Researcher: What is the target, and what does the starting binder look like?

Modeller: The target is the ribosomal silencing factor RsfS from bacteria, a protein that binds the large ribosomal subunit and hinders its joining with the small one. Everything said here about structure and binding is calculated, and none of it has been tested at the bench.

Target, RsfS: MVLERPSAALVATAARACREKKAEDLVALDVRGLTSLAEVFLLCSGGSARQVKAIADEVAQRMKAAGFRLLGAEGVREAVWVLLDYGDLVVHIFERETRAFYDLERLWGEAPRLALEGETPTAA

Starting binder, a helical minibinder of 68 residues: SAEERMRERVERYAEEIVDEMERRLEENPDSPENRIVARARATILLLTLGGYYSPEVRERLLRFLRRR

The two are predicted to dock like this:
Amino acid sequence: MVLERPSAALVATAARACREKKAEDLVALDVRGLTSLAEVFLLCSGGSARQVKAIADEVAQRMKAAGFRLLGAEGVREAVWVLLDYGDLVVHIFERETRAFYDLERLWGEAPRLALEGETPTAA
Amino acid sequence: SAEERMRERVERYAEEIVDEMERRLEENPDSPENRIVARARATILLLTLGGYYSPEVRERLLRFLRRR
Repeated sequence: MVLERPSAALVATAARACREKKAEDLVALDVRGLTSLAEVFLLCSGGSARQVKAIADEVAQRMKAAGFRLLGAEGVREAVWVLLDYGDLVVHIFERETRAFYDLERLWGEAPRLALEGETPTAA
Repeated sequence: SAEERMRERVERYAEEIVDEMERRLEENPDSPENRIVARARATILLLTLGGYYSPEVRERLLRFLRRR
């Protein structure tokens, strides 16, 4: 039982949901110390508005099933940049071109990247 | 200082992005879809920039929300 971050359960649940809908370029940024808005930004991409919405819906469904409350959502109708706010975690779901343009990773370039369970198995 | 560097980074980032958002709207000023998208993006940027933005950047972002 090792808890590295208060947001770990939020991130694991959201990341699994993103992968279930084949989200691309899934990245978790540890933004503690860089902003007070959240502890983690989880970023991913979809290839179309339809896929972006499917990812957003799956994240919302899985997070609700796990007992995590959605505090706010933006951009779901347009599905080119969706924000789902869970407090300690903010999920950013982008259409590919929109992600490249806004490049939040450049803005938060000093944020450490968190290892995601599907990306880096923890069975060590 | 790390906070001074972050404010400088946010200001540069925000200026680049807001300039482009404004340019895209000027190219198609009567597009309802473009206005809706710009409004959503401005909202998201205000939420993600962590209060580091200058009063000028903040006002430019808020203008996207006050459309109409």

Researcher: How does that starting design sit on RsfS?

Modeller: That can't be said with any confidence. The model doesn't settle on a reliable placement, so no starting contact deserves trust. The sequence itself is rich in Arg and Glu, with hydrophobic residues spaced between them, as expected of helices that have one greasy side and one wet side. Each trial is compared with the parent, meaning the best design so far.

Researcher: The first trial is in the binder's second helix, Leu47 to Ile. What did Leu47 touch?

Modeller: Unknown, because the parent has no dependable placement. The substitution is predicted to strengthen binding, so Ile47 enters the parent. It now packs against the target's Leu83. Leu and Ile are equally greasy and differ only in where they branch, so shape is the likelier reason, though with no earlier contacts to compare this stays tentative.

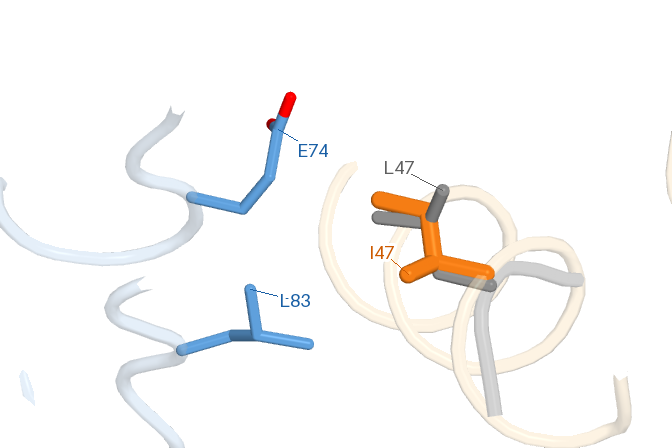
Binder substitution Leu47 to Ile near target Glu74 and Leu83, with the old side chain gray, the new one orange and the target's residues blue. The close-ups each come from a single predicted structure, whose polar contacts are dashed; some don't hold up in repeat predictions, and the text doesn't count them.

Researcher: Next is the first helix, Glu20 to Asp. The charge stays and the side chain gets shorter.

Modeller: In the parent, Glu20 lies against the target's Phe101. The trial is predicted to leave binding about the same, and the parent keeps Glu20. Asp20 has no lasting contact with the target, probably because it is too short. In the same model, binder Glu16 loses its salt bridge with target Arg106, and binder Tyr52 comes away from target Thr35. None of these contacts appears to count for much in the prediction.

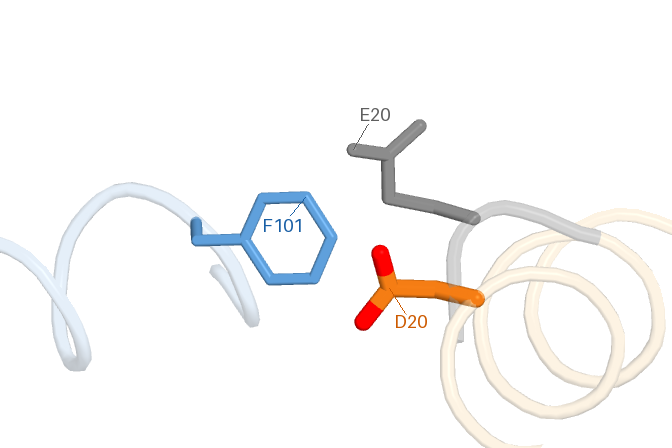
Binder substitution Glu20 to Asp, with target Phe101.

Researcher: What about Thr43 to Arg, in the second helix?

Modeller: Thr43 rests against the target's Glu74. Replacing it with Arg is predicted to make no real difference, so Thr43 stays. Arg43 still packs on Glu74. Opposite charges might be expected to help here, but no salt bridge forms in the model, which may be why there is no gain.

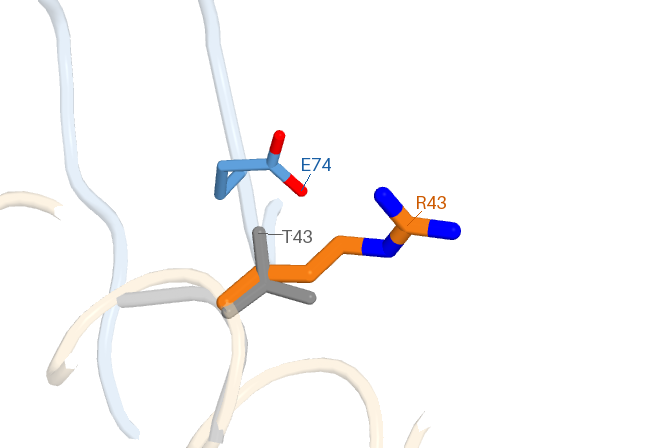
Binder substitution Thr43 to Arg, with target Glu74.

Researcher: Arg41 to Ile trades a long charged side chain for a compact greasy one. What did Arg41 do?

Modeller: It packed on the target's Tyr102. With Ile41 in its place, binding is predicted to strengthen, and the substitution is carried forward. Ile41 keeps Tyr102 and adds target Val80 and Trp81. Nearby, binder Tyr13 gains contact with Arg106 and binder Ala40 with Glu78, while Tyr52 loses Thr35. A plausible reason is that a hydrophobic side chain suits this largely hydrophobic patch better than a charged one.

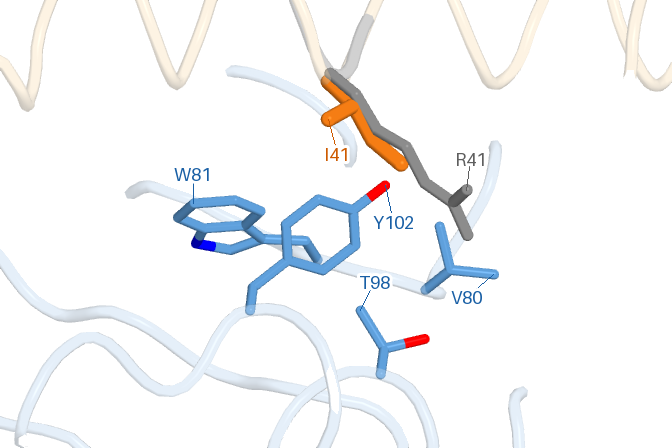
Binder substitution Arg41 to Ile, with target Val80, Trp81, Thr98 and Tyr102.

Researcher: Now the start of the first helix, Ala2 to Arg.

Modeller: Ala2 has no lasting contact with the target. The trial is predicted to strengthen binding, and Arg2 joins the parent. Its new contacts are thin, just grazing target Leu34 and Glu110, and binder Ile41 loses Val80 in this model. Attraction between Arg2 and the acidic Glu110 may contribute, but contacts this slight don't fully account for the gain.

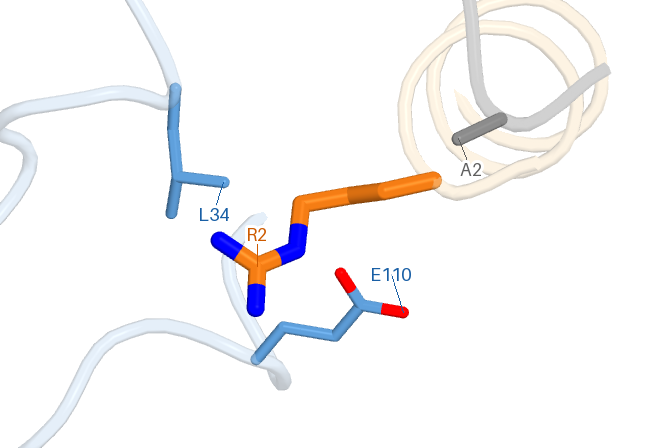
Binder substitution Ala2 to Arg, with target Leu34 and Glu110.

Researcher: Pro32 to Gln comes next, at the beginning of the second helix. Does Pro32 reach the target?

Modeller: No, it points at nothing on RsfS. Binding is predicted to hold steady, and Pro32 remains. Gln32 doesn't reach the target either, which fits the flat result. The one change elsewhere is that binder Met6 no longer packs on target Leu34.

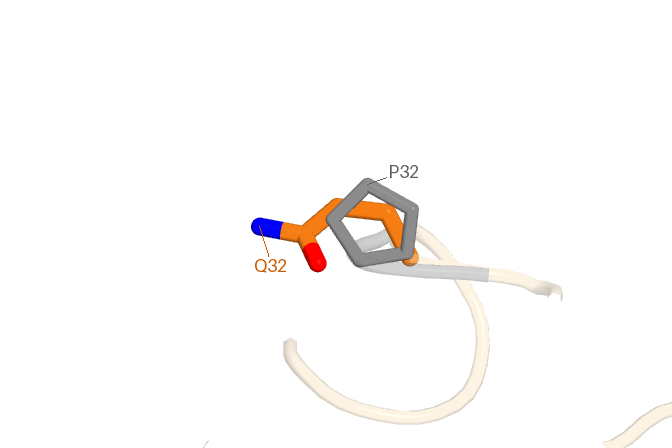
Binder substitution Pro32 to Gln, with no target residue close enough to be drawn.

Researcher: Ile17 to Leu is the same kind of swap as at position 47, but in the reverse direction and on the first helix.

Modeller: Ile17 packs on two aromatic target residues, Phe101 and Tyr102. Here the substitution is predicted to weaken binding, so Ile17 is retained. Leu17 keeps Tyr102 but loses Phe101. Since size and greasiness are unchanged, the different branching probably fits less well between the two rings.

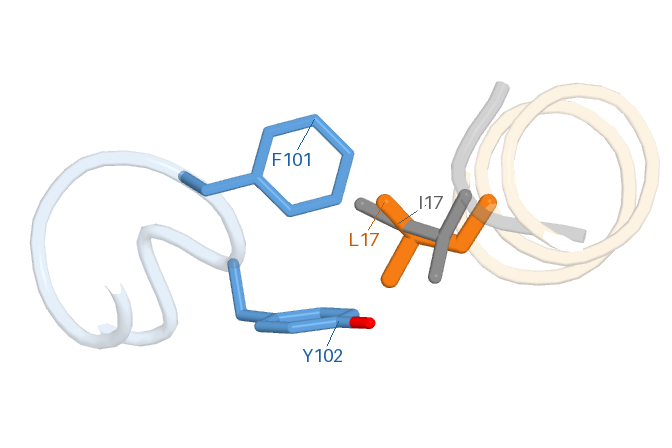
Binder substitution Ile17 to Leu, with target Phe101 and Tyr102.

Researcher: Glu16 to Asp shortens a residue that has a charged partner on the target.

Modeller: That partner is Arg106, held by a salt bridge in the parent. Even so, the trial is predicted to leave binding essentially unchanged, and Glu16 stays. Asp16 makes no stable contact, presumably because it is too short to reach. Binder Arg5 also loses its salt bridge with target Glu110, and Met6 its packing on Leu34. By this prediction, the bridge to Arg106 adds little.

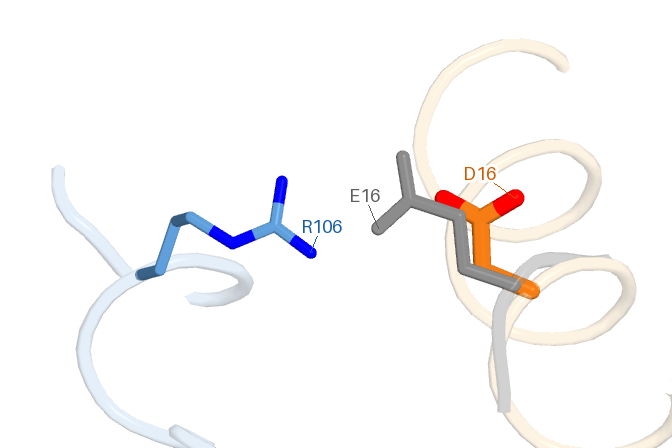
Binder substitution Glu16 to Asp, with target Arg106.

Researcher: Suppose position 47 goes back, Ile47 to Leu, in the present parent.

Modeller: Ile47 now packs on target Glu74 and Leu83. Putting Leu back is predicted to weaken binding greatly, so Ile47 stays. Leu47 keeps Glu74 but loses Leu83. This agrees with the first trial, where the opposite swap helped: the branched shape of Ile seems to suit the spot beside Leu83.

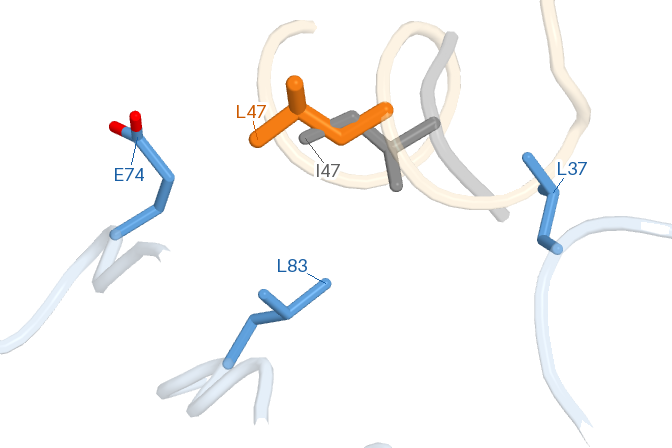
Binder substitution Ile47 to Leu, with target Leu37, Glu74 and Leu83.

Researcher: The next trial makes two substitutions together, Ile17 to Tyr and Tyr52 to Val.

Modeller: Ile17 packs on target Phe101 and Tyr102, and the side chain of Tyr52 hydrogen-bonds to the backbone of target Leu34. The pair is predicted to weaken binding by a wide margin, and neither is kept. The model no longer places the binder reliably, so there are no new contacts to read. Tyr is much bulkier than Ile and may not fit at 17, but the trial can't separate that from the change at 52.

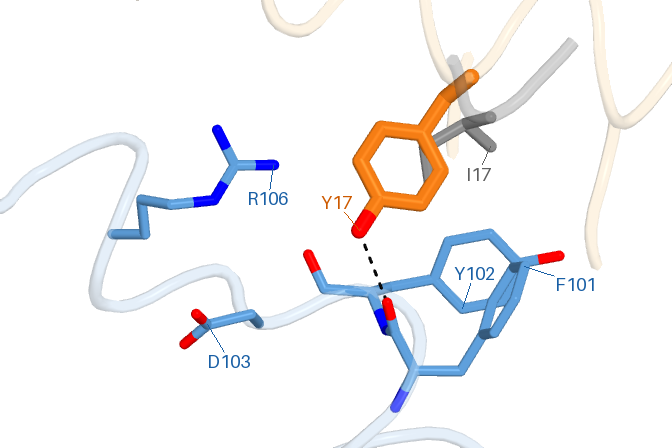
Binder substitution Ile17 to Tyr, with target Phe101, Tyr102, Asp103 and Arg106.

Researcher: Another pair: Ile36 to Asp and Tyr52 to Phe, both in the second helix.

Modeller: Ile36 packs on target Glu78, and Tyr52 has its hydrogen bond to the backbone of Leu34. Together the two substitutions are predicted to strengthen binding, and both enter the parent. The contacts don't explain it. Asp36 still packs on Glu78 but places like charges close together, Phe52 only grazes Leu34, and Arg5 loses its salt bridge with Glu110. The credit can't yet be divided.

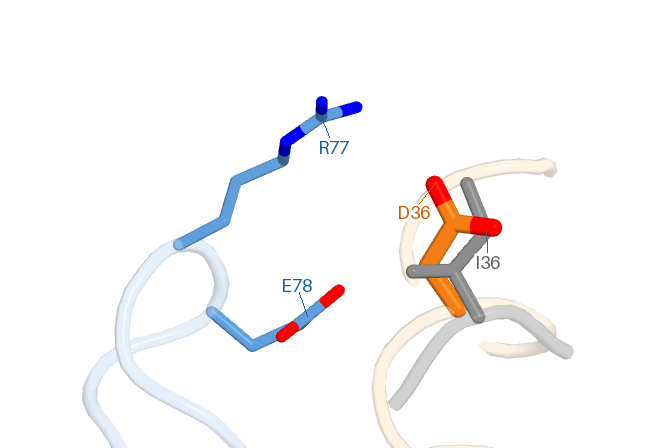
Binder substitution Ile36 to Asp, with target Arg77 and Glu78.

Researcher: Then Phe52 to Tyr, with Asp36 left in place, should help to separate them.

Modeller: It does. Phe52 has only its light touch on Leu34. The trial is predicted to leave binding level with the parent, which keeps Phe52. Tyr52 recovers the hydrogen bond to the backbone of Leu34 without any evident benefit. Since Phe and Tyr look interchangeable here, the previous gain most likely belongs to Asp36, though its contacts still don't show why.

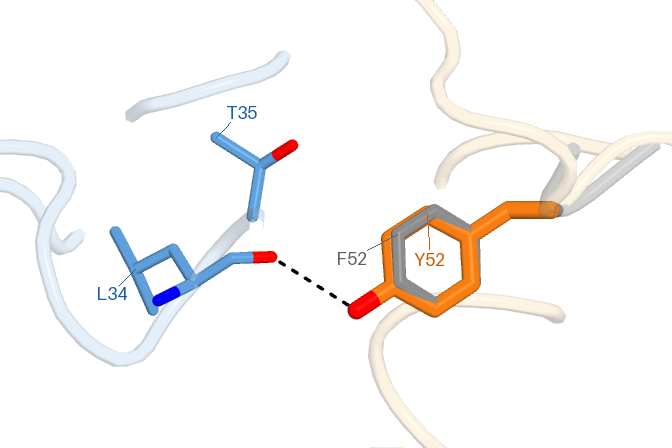
Binder substitution Phe52 to Tyr, with target Leu34 and Thr35.

Researcher: Arg23 to Lys keeps the positive charge. Is Arg23 near the target?

Modeller: It makes no lasting contact. The substitution is predicted to be neutral, and Arg23 stays. Lys23 doesn't touch the target either, so little change is expected from one exposed positive residue replacing another. Met6 loses its contact with Leu34, again at no visible cost.

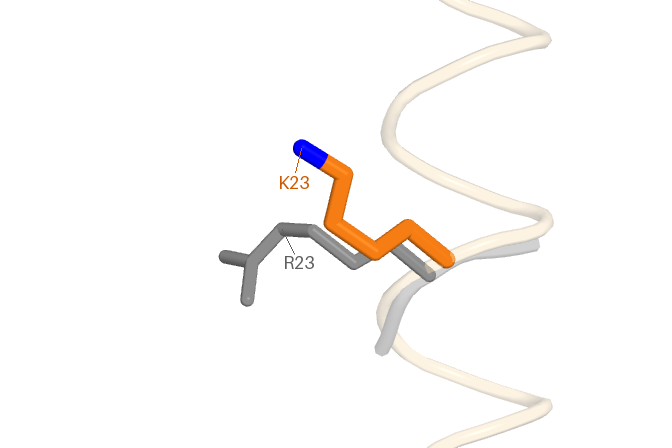
Binder substitution Arg23 to Lys, with no target residue close enough to be drawn.

Researcher: Two together again: Tyr13 to Ser on the first helix and Val37 to Tyr on the second.

Modeller: Tyr13 is a busy residue. Its side chain hydrogen-bonds to the backbone of target Tyr102 and packs on Tyr102, Arg106 and Leu107. Val37 packs on target Glu78 and Val80. The double substitution is predicted to weaken binding severely, and the parent is unchanged. Ser13 keeps only Arg106, while Tyr37 touches the same two residues as Val37 did. Binder Ile17 shifts from Phe101 to Leu104 and Leu107, and Met6 leaves Trp108. Losing the large aromatic side chain at 13 is the likelier cause, but the two were not tested apart.

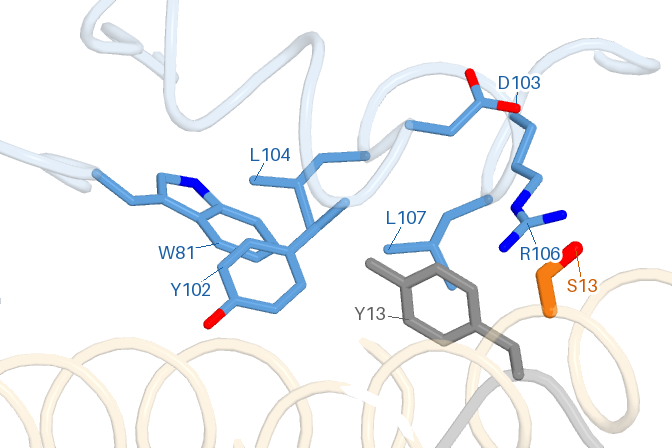
Binder substitution Tyr13 to Ser, with target Trp81, Tyr102, Asp103, Leu104, Arg106 and Leu107.

Researcher: Ile44 to Val removes a single carbon from the second helix.

Modeller: Ile44 packs on target Glu74, Trp81 and Leu83. The trimmed version is predicted to weaken binding, so Ile44 remains. Val44 still meets Trp81 and Leu83 but not Glu74. Other contacts shift too, with Ile17 losing Phe101 and Phe52 gaining Thr35. The simplest reading is that the smaller side chain fills this spot less well.

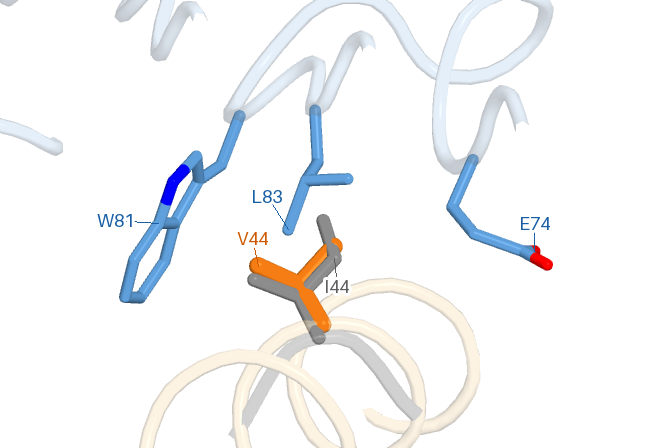
Binder substitution Ile44 to Val, with target Glu74, Trp81 and Leu83.

Researcher: The next pair is Arg9 to Ala and Gly51 to Glu.

Modeller: Arg9 packs on target Leu107 and its side chain hydrogen-bonds to that residue's backbone, while Gly51 touches nothing. The pair is predicted to strengthen binding, and both are carried forward. Ala9 only brushes Leu107. Glu51 hydrogen-bonds to target Thr35 and Ser36, including the backbone of Ser36, and packs on Thr35. Binder Ile44 also gains Val82, Ile47 gains Leu37 and Leu49 gains Leu107. The new polar contacts of Glu51 are a reasonable explanation, but its share isn't isolated from that of Ala9.

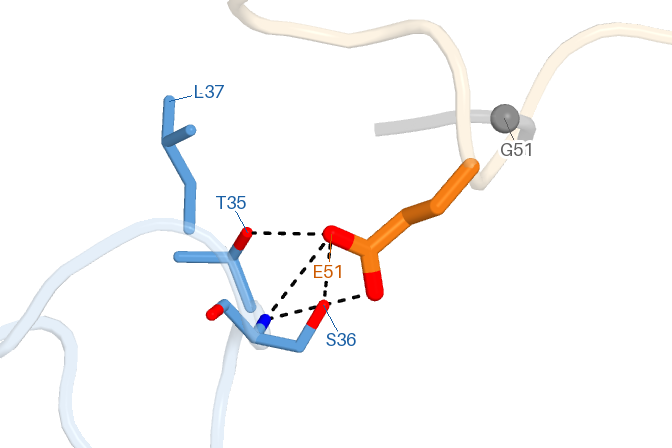
Binder substitution Gly51 to Glu, with target Thr35, Ser36 and Leu37.

Researcher: Arg5 to Glu reverses a charge. What does Arg5 face?

Modeller: The target's Glu110, through a salt bridge. Reversing the charge is nevertheless predicted to leave binding much as it was, and Arg5 stays in the parent. Glu5 sits close to Glu110 with the same charge, which would normally be unfavorable. The contacts don't explain why it costs nothing. Perhaps this edge is exposed enough for water to soften the effect.

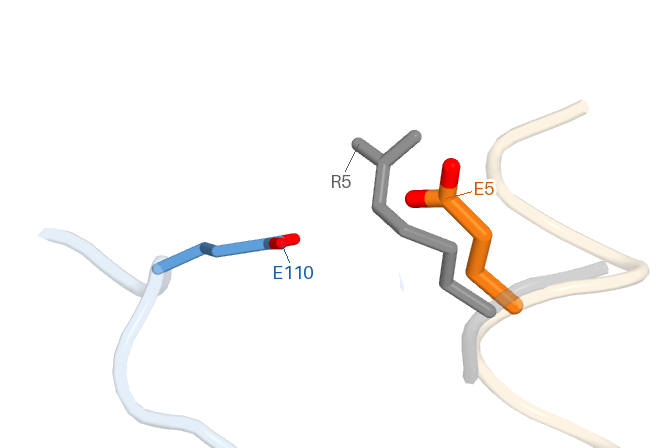
Binder substitution Arg5 to Glu, with target Glu110.

Researcher: Now Val10 to Ala together with Glu15 to Arg, both on the first helix.

Modeller: Val10 packs on target Leu107, and Glu15 has no lasting contact. This pair is predicted to weaken binding, and neither substitution is kept. Ala10 barely reaches Leu107, and Arg15 touches nothing. Elsewhere, Ile41 loses Val80 and Thr48 loses Leu104, while Tyr13 gains Leu104 and Phe52 gains Trp108. The smaller side chain at 10 is the more obvious suspect, though Arg15 can't be cleared.

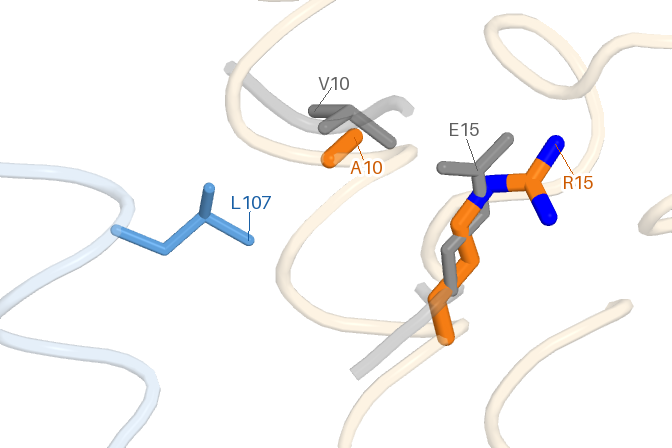
Binder substitutions Val10 to Ala and Glu15 to Arg, with target Leu107.

Researcher: And Thr43 to Asn with Glu51 to His?

Modeller: Thr43 packs on target Glu74, while Glu51 holds its hydrogen bonds to Thr35 and Ser36. The two substitutions are predicted to weaken binding drastically, and the parent stands. Asn43 still packs on Glu74, but His51 has no stable contact. Ile41, Ile44 and Ile47 also lose Val80, Val82 and Leu37 respectively. Losing the polar contacts of Glu51 fits the result, but Asn43 was not tested alone.

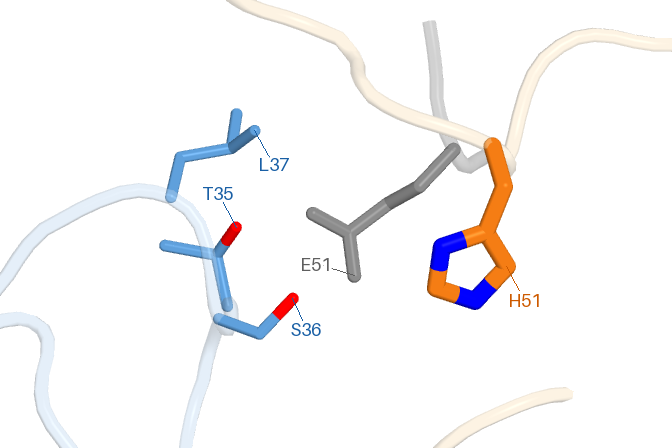
Binder substitution Glu51 to His, with target Thr35, Ser36 and Leu37.

Researcher: Which design is best overall?

Modeller: The parent that gained Ala9 and Glu51. It differs from the start by Arg2, Ala9, Asp36, Ile41, Ile47, Glu51 and Phe52, and it is predicted to bind far more strongly. Unlike the start, it has a confidently modelled interface.

Final binder: SREERMREAVERYAEEIVDEMERRLEENPDSPENRDVARAIATILLITLGEFYSPEVRERLLRFLRRR

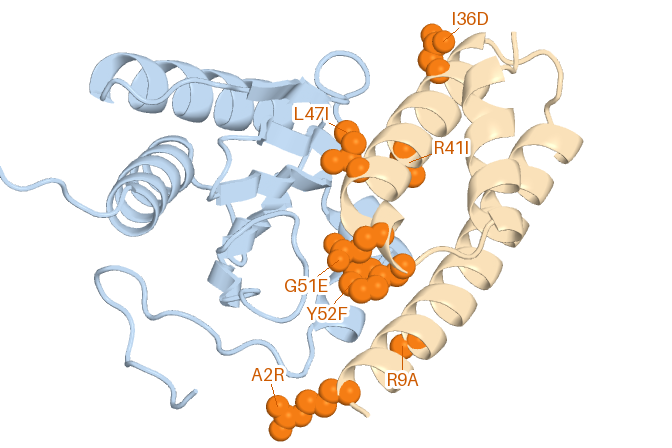
The whole final complex, with the target pale blue, the binder pale orange and the side chains that differ from the start shown as orange spheres.

Researcher: So what does this target want from a binder?

Modeller: The predictions favor two helices that press a hydrophobic face onto RsfS. On the second helix, Ile41, Ile44 and Ile47 cover target Glu74, Val80, Trp81, Val82 and Leu83, with Ile41 also reaching Tyr102. Ile is favored over Arg at 41, over Val at 44 and over Leu at 47. On the first helix, Ile17 sits against Phe101 and Tyr102, and Leu is a poorer substitute. These positions want a greasy side chain of a particular shape, not just any greasy residue.

Researcher: And the less certain positions?

Modeller: Tyr13 and Val10 probably matter, as a large aromatic and a mid-sized hydrophobic side chain near Leu107, but each was changed only alongside another residue. The same doubt applies to Glu51, whose polar contacts suit the loop at Thr35 and Ser36. Arg2 is favored over Ala, and in the final model it forms a salt bridge with Glu110. Asp36 is favored over Ile for reasons the contacts leave open, and position 52 accepts Phe or Tyr.

Researcher: What should be avoided?

Modeller: The predictions speak against trimming or reshaping the Ile residues at 17, 44 and 47, and against putting a charge at 41. They also advise against assuming that every salt bridge pays: shortening Glu16 or reversing Arg5 changed little. Glu20, Arg23 and Pro32 tolerated the single substitutions tried, as Thr43 did with Arg, so such positions leave more room for other design needs.